User: How does a small helical protein grip a surface that mixes positive charges with exposed hydrophobic groups? The target is an archaeal MJ1316 RNA cyclic group end recognition domain-containing protein.

Target: MRPVQDVLNQIKWDKKIKPEEYTIEYRDFGKLTAIPYTAIKKIEGLFIIIEKNGEETNIPLHRIKIIKQKGEIIWQRSSAD

Starting 92-residue minibinder: MTREEFRRKLESYGFSPGLVKFFMNAFSPYSYLIEMHEEKYGRDNINLEDLYEDLVDVANDRAEELPPKLRREARRKLRRVARMFLRENGLL

Predicted complex (target, then binder):
């Protein structure tokens, strides 16, 4: 399984890729929350930083569970079950 | 709980040396995760379910580096060990 950081960086730097086609889903208080990839302001260390209501929010990379392109899963984190 | 106490607890479960070593390393980020939760929620409002799941997520990612047989065993035991770890640290 590819590290999620590699996938996020590929979407950022690959000029043939349209970032607006991508969403990420992360664990947010016990449920998955979806945001567009374009909501990510930067990827720093073990976090992504997103903007929500004019404020920056840090989301740990380990909470990211699913990345989709045009609604289709292209990356999914392995389960601990 | 000290790291030596944690090791002895893992050994008391009958885990192989490789599995003991894995869990000793997998839960070493605990103080970092506690600090993150205290900063986000305040000391008296830590969400234990959220902290538990962060411990599980981080350890599960580390399990990817294990050989397949040990990886499966680690993943089957991971939640039990995480609960024991939190209990022994006074959080559960």
């Amino acid at each position: 399984m590819r590290p999620v950081q590699d996938v996020l960086n590929q979407i950022k730097w690959d000029k043939k890729i349209k970032p607006e086609e991508y969403t990420i889903e992360y664990r947010d208080f016990g449920k998955l929350t979806a945001i567009p990839y374009t909501a990510i302001k930067k990827i720093e260390g073990l976090f992504i930083i997103i903007e929500k209501n004019g404020e920056e929010t840090n989301i740990p990379l380990h909470r990211i569970k699913i990345i989709k392109q045009k609604g289709e899963i292209i990356w999914q984190r392995s389960s601990a079950d | 709980m000290t790291r030596e106490e944690f090791r002895r607890k893992l050994e008391s479960y009958g885990f192989s040396p490789g599995l003991v070593k894995f869990f000793m390393n997998a839960f070493s980020p605990y103080s970092y995760l506690i600090e993150m939760h205290e900063e986000k929620y305040g000391r008296d409002n830590i969400n234990l379910e959220d902290l538990y799941e962060d411990l599980v997520d981080v350890a599960n990612d580390r399990a990817e580096e294990l050989p397949p047989k040990l990886r499966r065993e680690a993943r089957r035991k991971l939640r039990r060990v995480a609960r024991m770890f939190l209990r022994e640290n006074g959080l559960l």

Model: In general, by pairing opposite charges and covering nonpolar patches without straining its own fold. All structures and binding outcomes here are computed, and none has been checked by experiment. Every swap is in the binder, and each mutant is built on and compared with the working design, the best so far.

User: What does H37Y do? His37, in helix 2, grazes the target's Arg63.

Model: The mutant is expected to be a weaker binder. It has no reliable docked position, so its contacts are unknown; perhaps the larger ring fits poorly here.

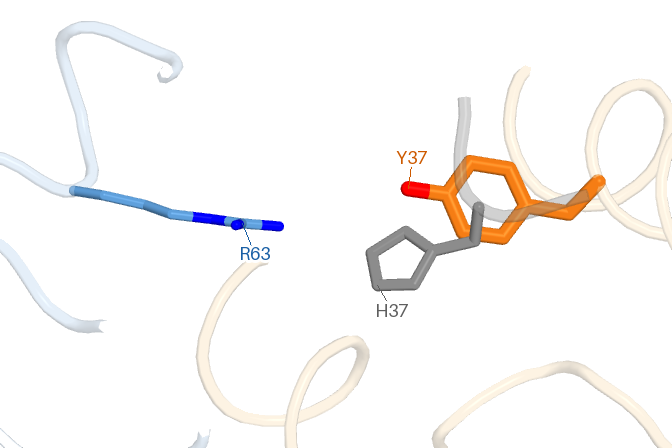
H37Y overlaid on the earlier pose near Arg63, with the old side chain gray, the new one orange and target residues blue. Each close-up shows one of several predicted models, with close polar atoms joined by dashes; the text counts only contacts that most of the models share.

User: And Y32E? Tyr32, also in helix 2, lightly brushes the target's Phe47.

Model: Weaker binding is predicted, with no dependable pose. A carboxylate is probably a poor neighbor for that nonpolar ring.

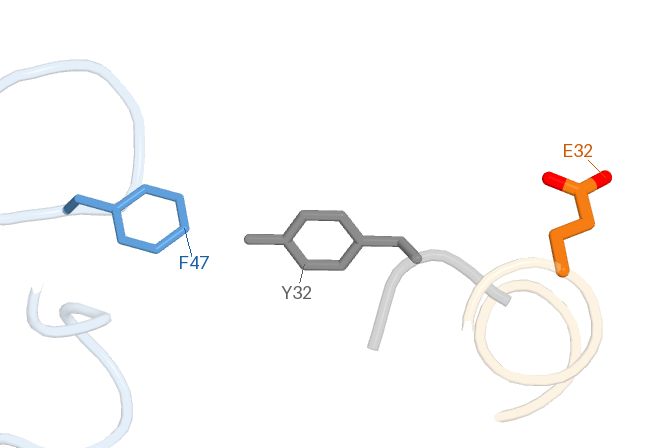
Y32E overlaid on the earlier pose, beside target Phe47.

User: What about Y41G+D61E? Tyr41 in helix 2 rests on the target's Phe29, and Asp61 in helix 3 forms a salt bridge with its Arg77.

Model: This is expected to be a much weaker binder, and its placement is uncertain. Glycine removes a ring and can loosen a helix, while glutamate moves the charge outward. Either could be responsible.

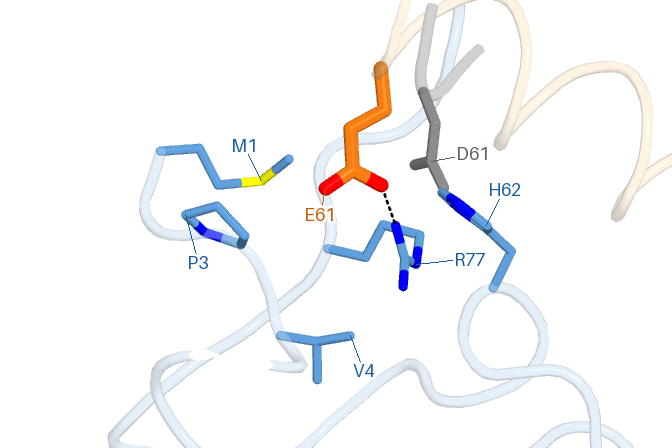
D61E with nearby target residues, including His62 and Arg77.

User: In helix 3, Asn60 hydrogen-bonds to the target's Ser78 backbone and lies against its Ala80. How does N60M fare?

Model: Predicted binding falls sharply, and no trustworthy pose emerges. Methionine lacks the amide, suggesting that the hydrogen bond helps hold the target's C-terminal tail.

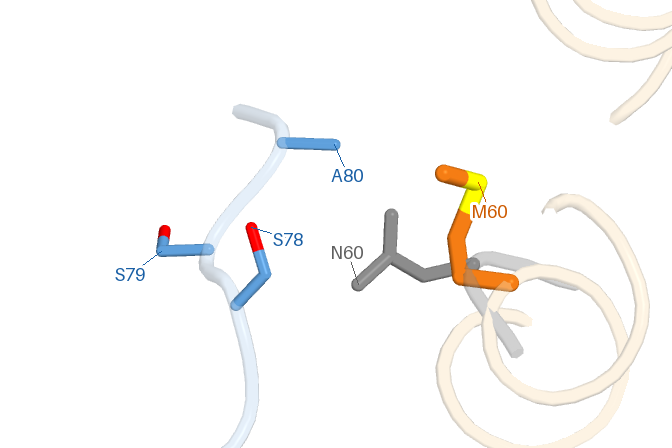
N60M beside target Ser78, Ser79 and Ala80.

User: Glu64, further along that helix, only skims the target's Met1 and Ser78. What happens with E64G?

Model: Expect a weaker binder. The docking is unresolved, but glycine's flexibility may unsettle helix 3.

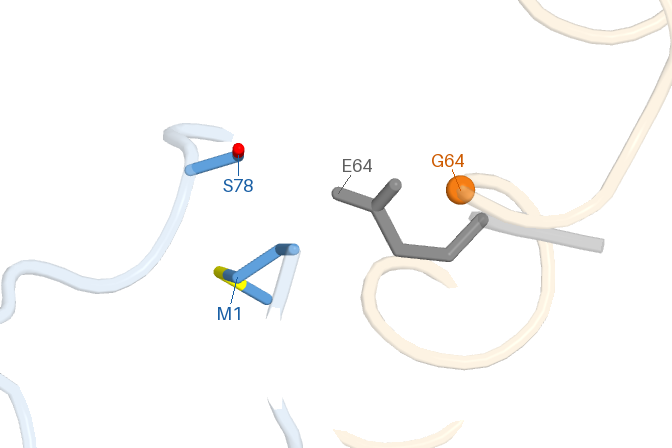
E64G with target Met1 and Ser78.

User: Asp50 in helix 3 forms salt bridges with the target's Arg27 and Arg63. What of D50E?

Model: It is expected to be a stronger binder and becomes the working design. Glu50 keeps the Arg27 bridge, loses the Arg63 one in this model, and leans on the target's Phe29. The extra methylene probably lets one side chain supply both charge and packing.

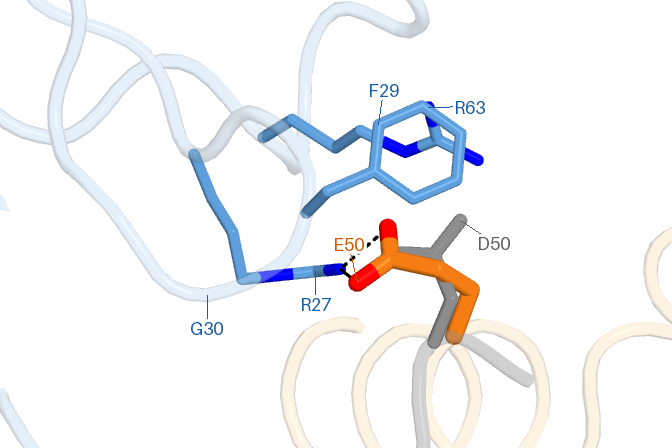
D50E among target Arg27, Phe29, Gly30 and Arg63.

User: Then E50F+N60L? That replaces Glu50, on the target's Arg27 and Phe29, and Asn60, on its Ser78 and Ala80.

Model: A far weaker binder is predicted, with no settled pose. Neither hydrophobic replacement can make the original salt bridge or side-chain hydrogen bond, though the blame cannot be divided.

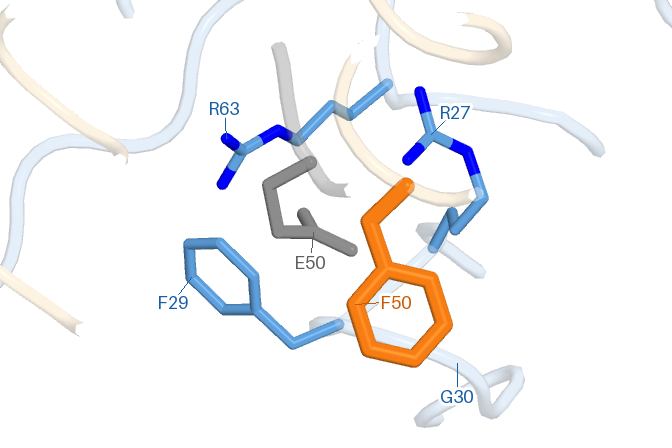
E50F with target Arg27, Phe29, Gly30 and Arg63.

User: Leu78 in the binder's helix 4 sits against the target's Ala80. How about L78I?

Model: Binding is expected to weaken. Ile78 makes no lasting target contact, perhaps because branching nearer the backbone shortens its reach.

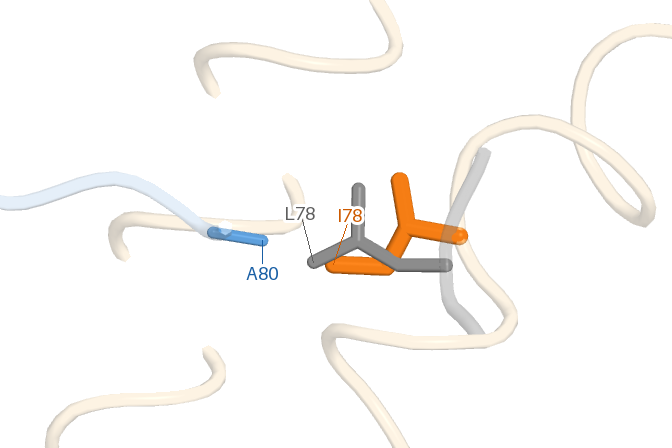
L78I near target Ala80.

User: Asp54 in helix 3 bridges the target's Arg27 and Arg63, and both hydrogen-bonds to and touches its His62. What does D54E give?

Model: The mutant is expected to be a much weaker binder, and it cannot be placed with confidence. The charge is unchanged, so length is the likely problem: aspartate seems to fit closely among these partners.

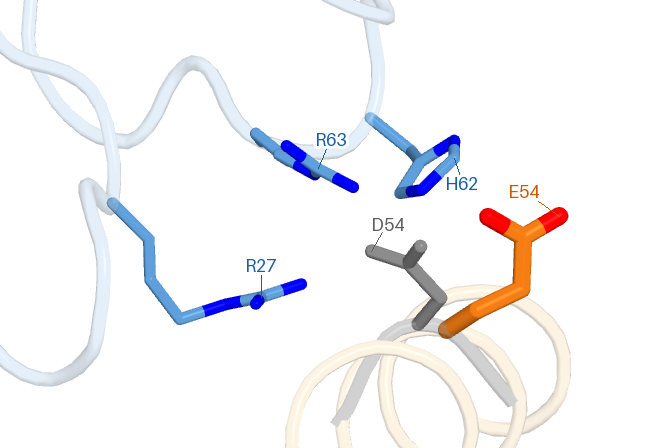
D54E overlaid on the earlier pose, with target Arg27, His62 and Arg63.

User: And E65V? Glu65 in helix 3 has no persistent target contact.

Model: This one is predicted to bind more strongly, so it is carried forward with D50E. Val65 has no steady contact either, and the binder loses Tyr32's packing on target Leu46 and Arg75's backbone hydrogen bond to target Asp81. The contacts do not explain the gain.

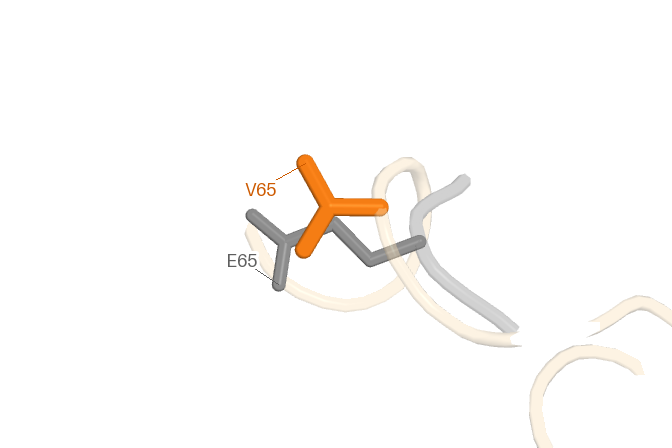
E65V, with no target residue close enough to draw.

User: Arg75 in helix 4 now just grazes the target's Ser78, Ser79 and Ala80. What about R75Y?

Model: Expected binding drops steeply, although Tyr75 settles against Ala80. Losing a positive charge near the target's acidic C-terminus may outweigh that packing.

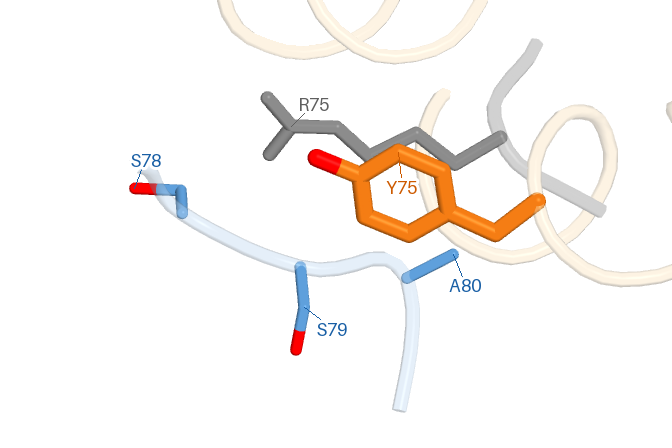
R75Y beside target Ser78, Ser79 and Ala80.

User: Ala26 in helix 2 makes no regular contact with the target. What follows from A26L?

Model: The prediction is a far weaker binder. Leu26 also stays clear, while the binder's Leu78 gains contact with target Ala80. That does not account for the loss; the added bulk may disturb the binder's own core.

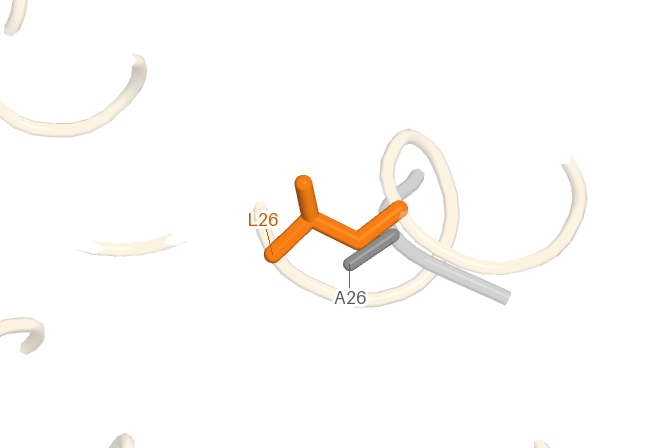
A26L, with no target residue within drawing range.

User: What about D54E+E73K? Asp54 engages the target's Arg27, His62 and Arg63, while Glu73 in helix 4 has no steady partner there.

Model: This pair is expected to bind much more weakly. The pose shifts: Glu54 holds His62 and Arg63 but loses Arg27, and Lys73 finds no partner. Helix 2 gains packing, but the binder's Glu50 leaves target Arg27 and Phe29, and its Asn47 also leaves Phe29. Since D54E fared badly alone, it probably suffices to explain the result.

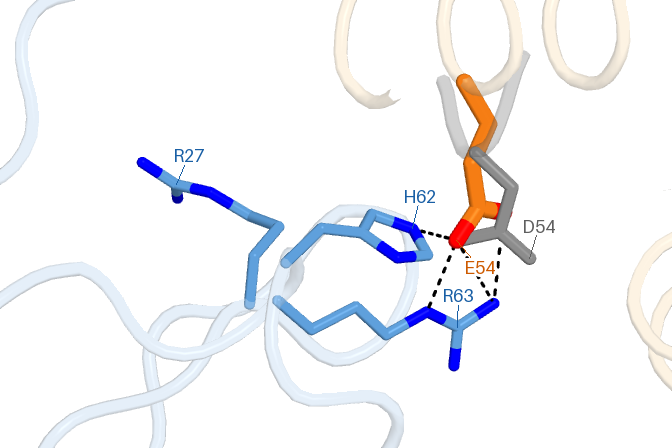
D54E with target Arg27, His62 and Arg63.

User: Met36 in helix 2 lies on the target's Pro60. How does M36W do?

Model: It is expected to be a stronger binder and joins the working design. Trp36 covers the target's Phe47, Asn58 and Pro60 and hydrogen-bonds to Asn58. The binder's Tyr32, Leu33 and Lys40 gain contacts with target Leu46, Pro60 and Thr57, respectively, though its Asp54 and Asp57 lose His62. Indole likely suits this patch by combining a broad nonpolar face with a hydrogen-bond donor.

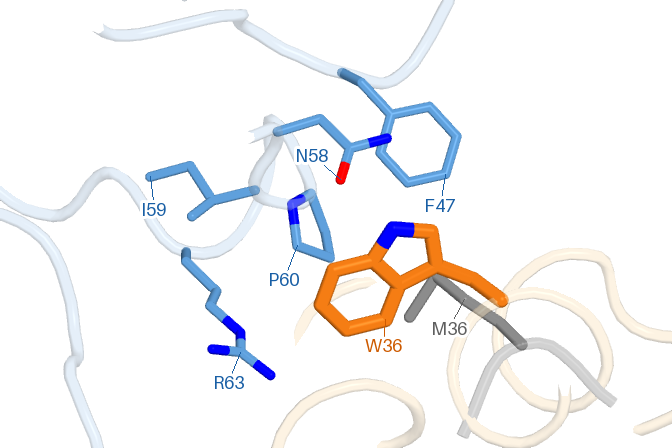
M36W with target Phe47, Asn58, Ile59, Pro60 and Arg63.

User: One turn away, Leu33 now touches the target's Pro60. And L33Y?

Model: Predicted binding is far weaker. Tyr33 reaches the target's Phe47, Asn58 and Pro60, but the binder's Tyr32 loses Phe47. Trp36 already uses that patch, so another ring may crowd it.

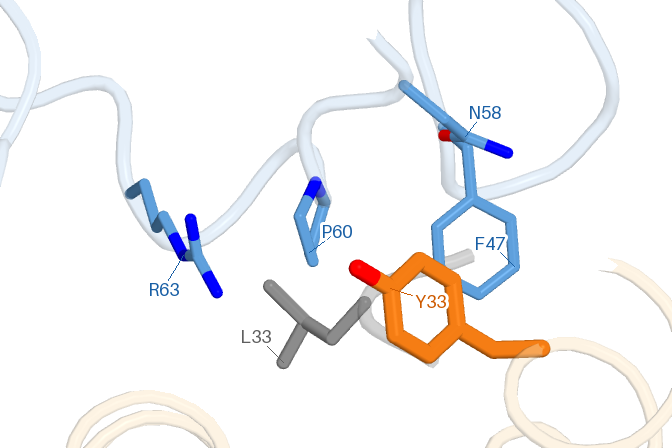
L33Y, with the old binder overlaid on the new pose, near target Phe47, Asn58 and Pro60.

User: What does N60D+R75Y do? Asn60 holds the target's Ser78 backbone and Ala80, and Arg75 again shares a backbone hydrogen bond with its Asp81.

Model: A weaker binder is expected. Asp60 only brushes the tail, and Tyr75 meets Ala80 without the Asp81 bond. The binder's Arg79 gains a salt bridge to Asp81, while its Leu78 loses Ala80. Aspartate's lack of an amide donor may matter, but R75Y already hurt an earlier design by itself.

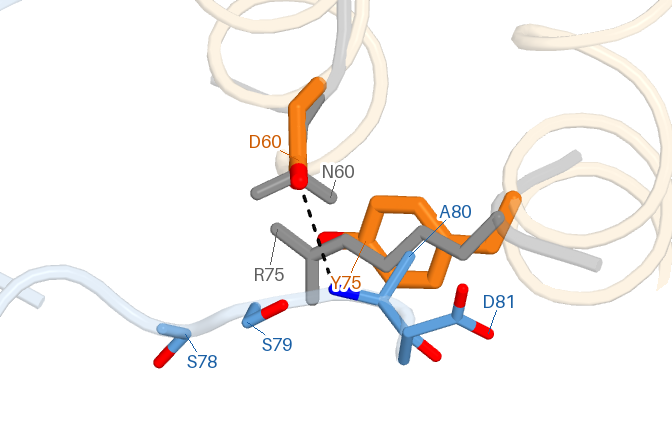
N60D+R75Y with target Ser78, Ser79, Ala80 and Asp81.

User: And Y30F+Y41F, both in helix 2? Tyr30 has no stable target contact, and Tyr41 by now only skims the target's Phe29.

Model: The mutant is expected to be a stronger binder, and both swaps stay. Phe30 remains out of contact, and Phe41 still skims Phe29. Elsewhere, the binder's Lys40 gains hydrogen bonds to target Asn58, and its Glu50 backbone gains one to target Arg27. Dropping the hydroxyls may adjust helix packing, but neither swap can be credited alone.

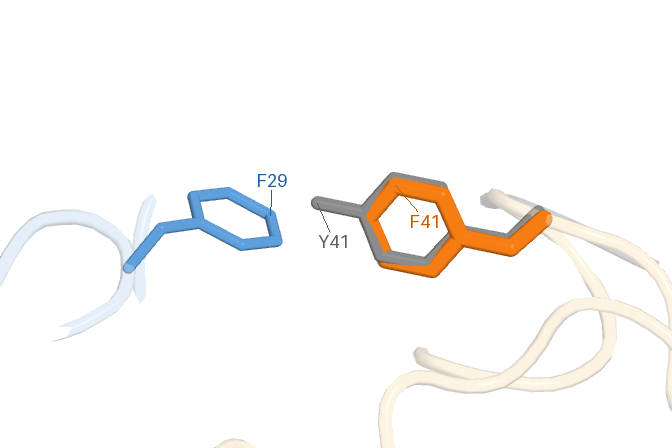
Y41F beside target Phe29.

User: Which design comes out best overall?

Model: The one carrying Y30F+M36W+Y41F+D50E+E65V. It is expected to be a far stronger binder than the start, with a confidently modelled interface.

Final sequence: MTREEFRRKLESYGFSPGLVKFFMNAFSPFSYLIEWHEEKFGRDNINLEELYEDLVDVANDRAEVLPPKLRREARRKLRRVARMFLRENGLL

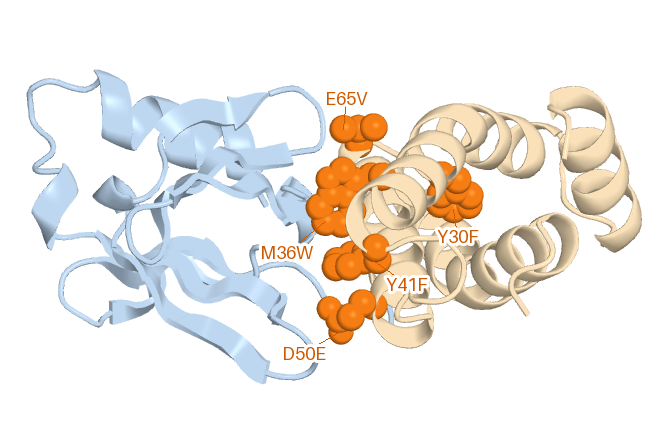
The final complex, with the target pale blue, the binder pale orange and side chains that differ from the start as orange spheres.

User: So what does this target want from a binder?

Model: The predictions favor an acidic helix 3 with well-matched side-chain lengths. Glutamate at 50 and aspartate at 54 both pair with the target's Arg27 and Arg63 in the final model. The binder's Asp57 bridges target Arg27 and Lys65, and its Asp61 bridges Arg77. The target's tail is best met by an amide at binder position 60, with Arg75, Leu78 and Arg79 retained in helix 4.

On helix 2, they favor tryptophan at 36, flanked by Tyr32 and the smaller Leu33, over the target's Leu46, Phe47 and Pro60. The binder's Lys40 adds hydrogen bonds to target Thr57 and Asn58.

They disfavor lengthening binder residue 54, replacing the amide at 60, acid at 32, glycine at 64, and added bulk at 26, 33 or 37.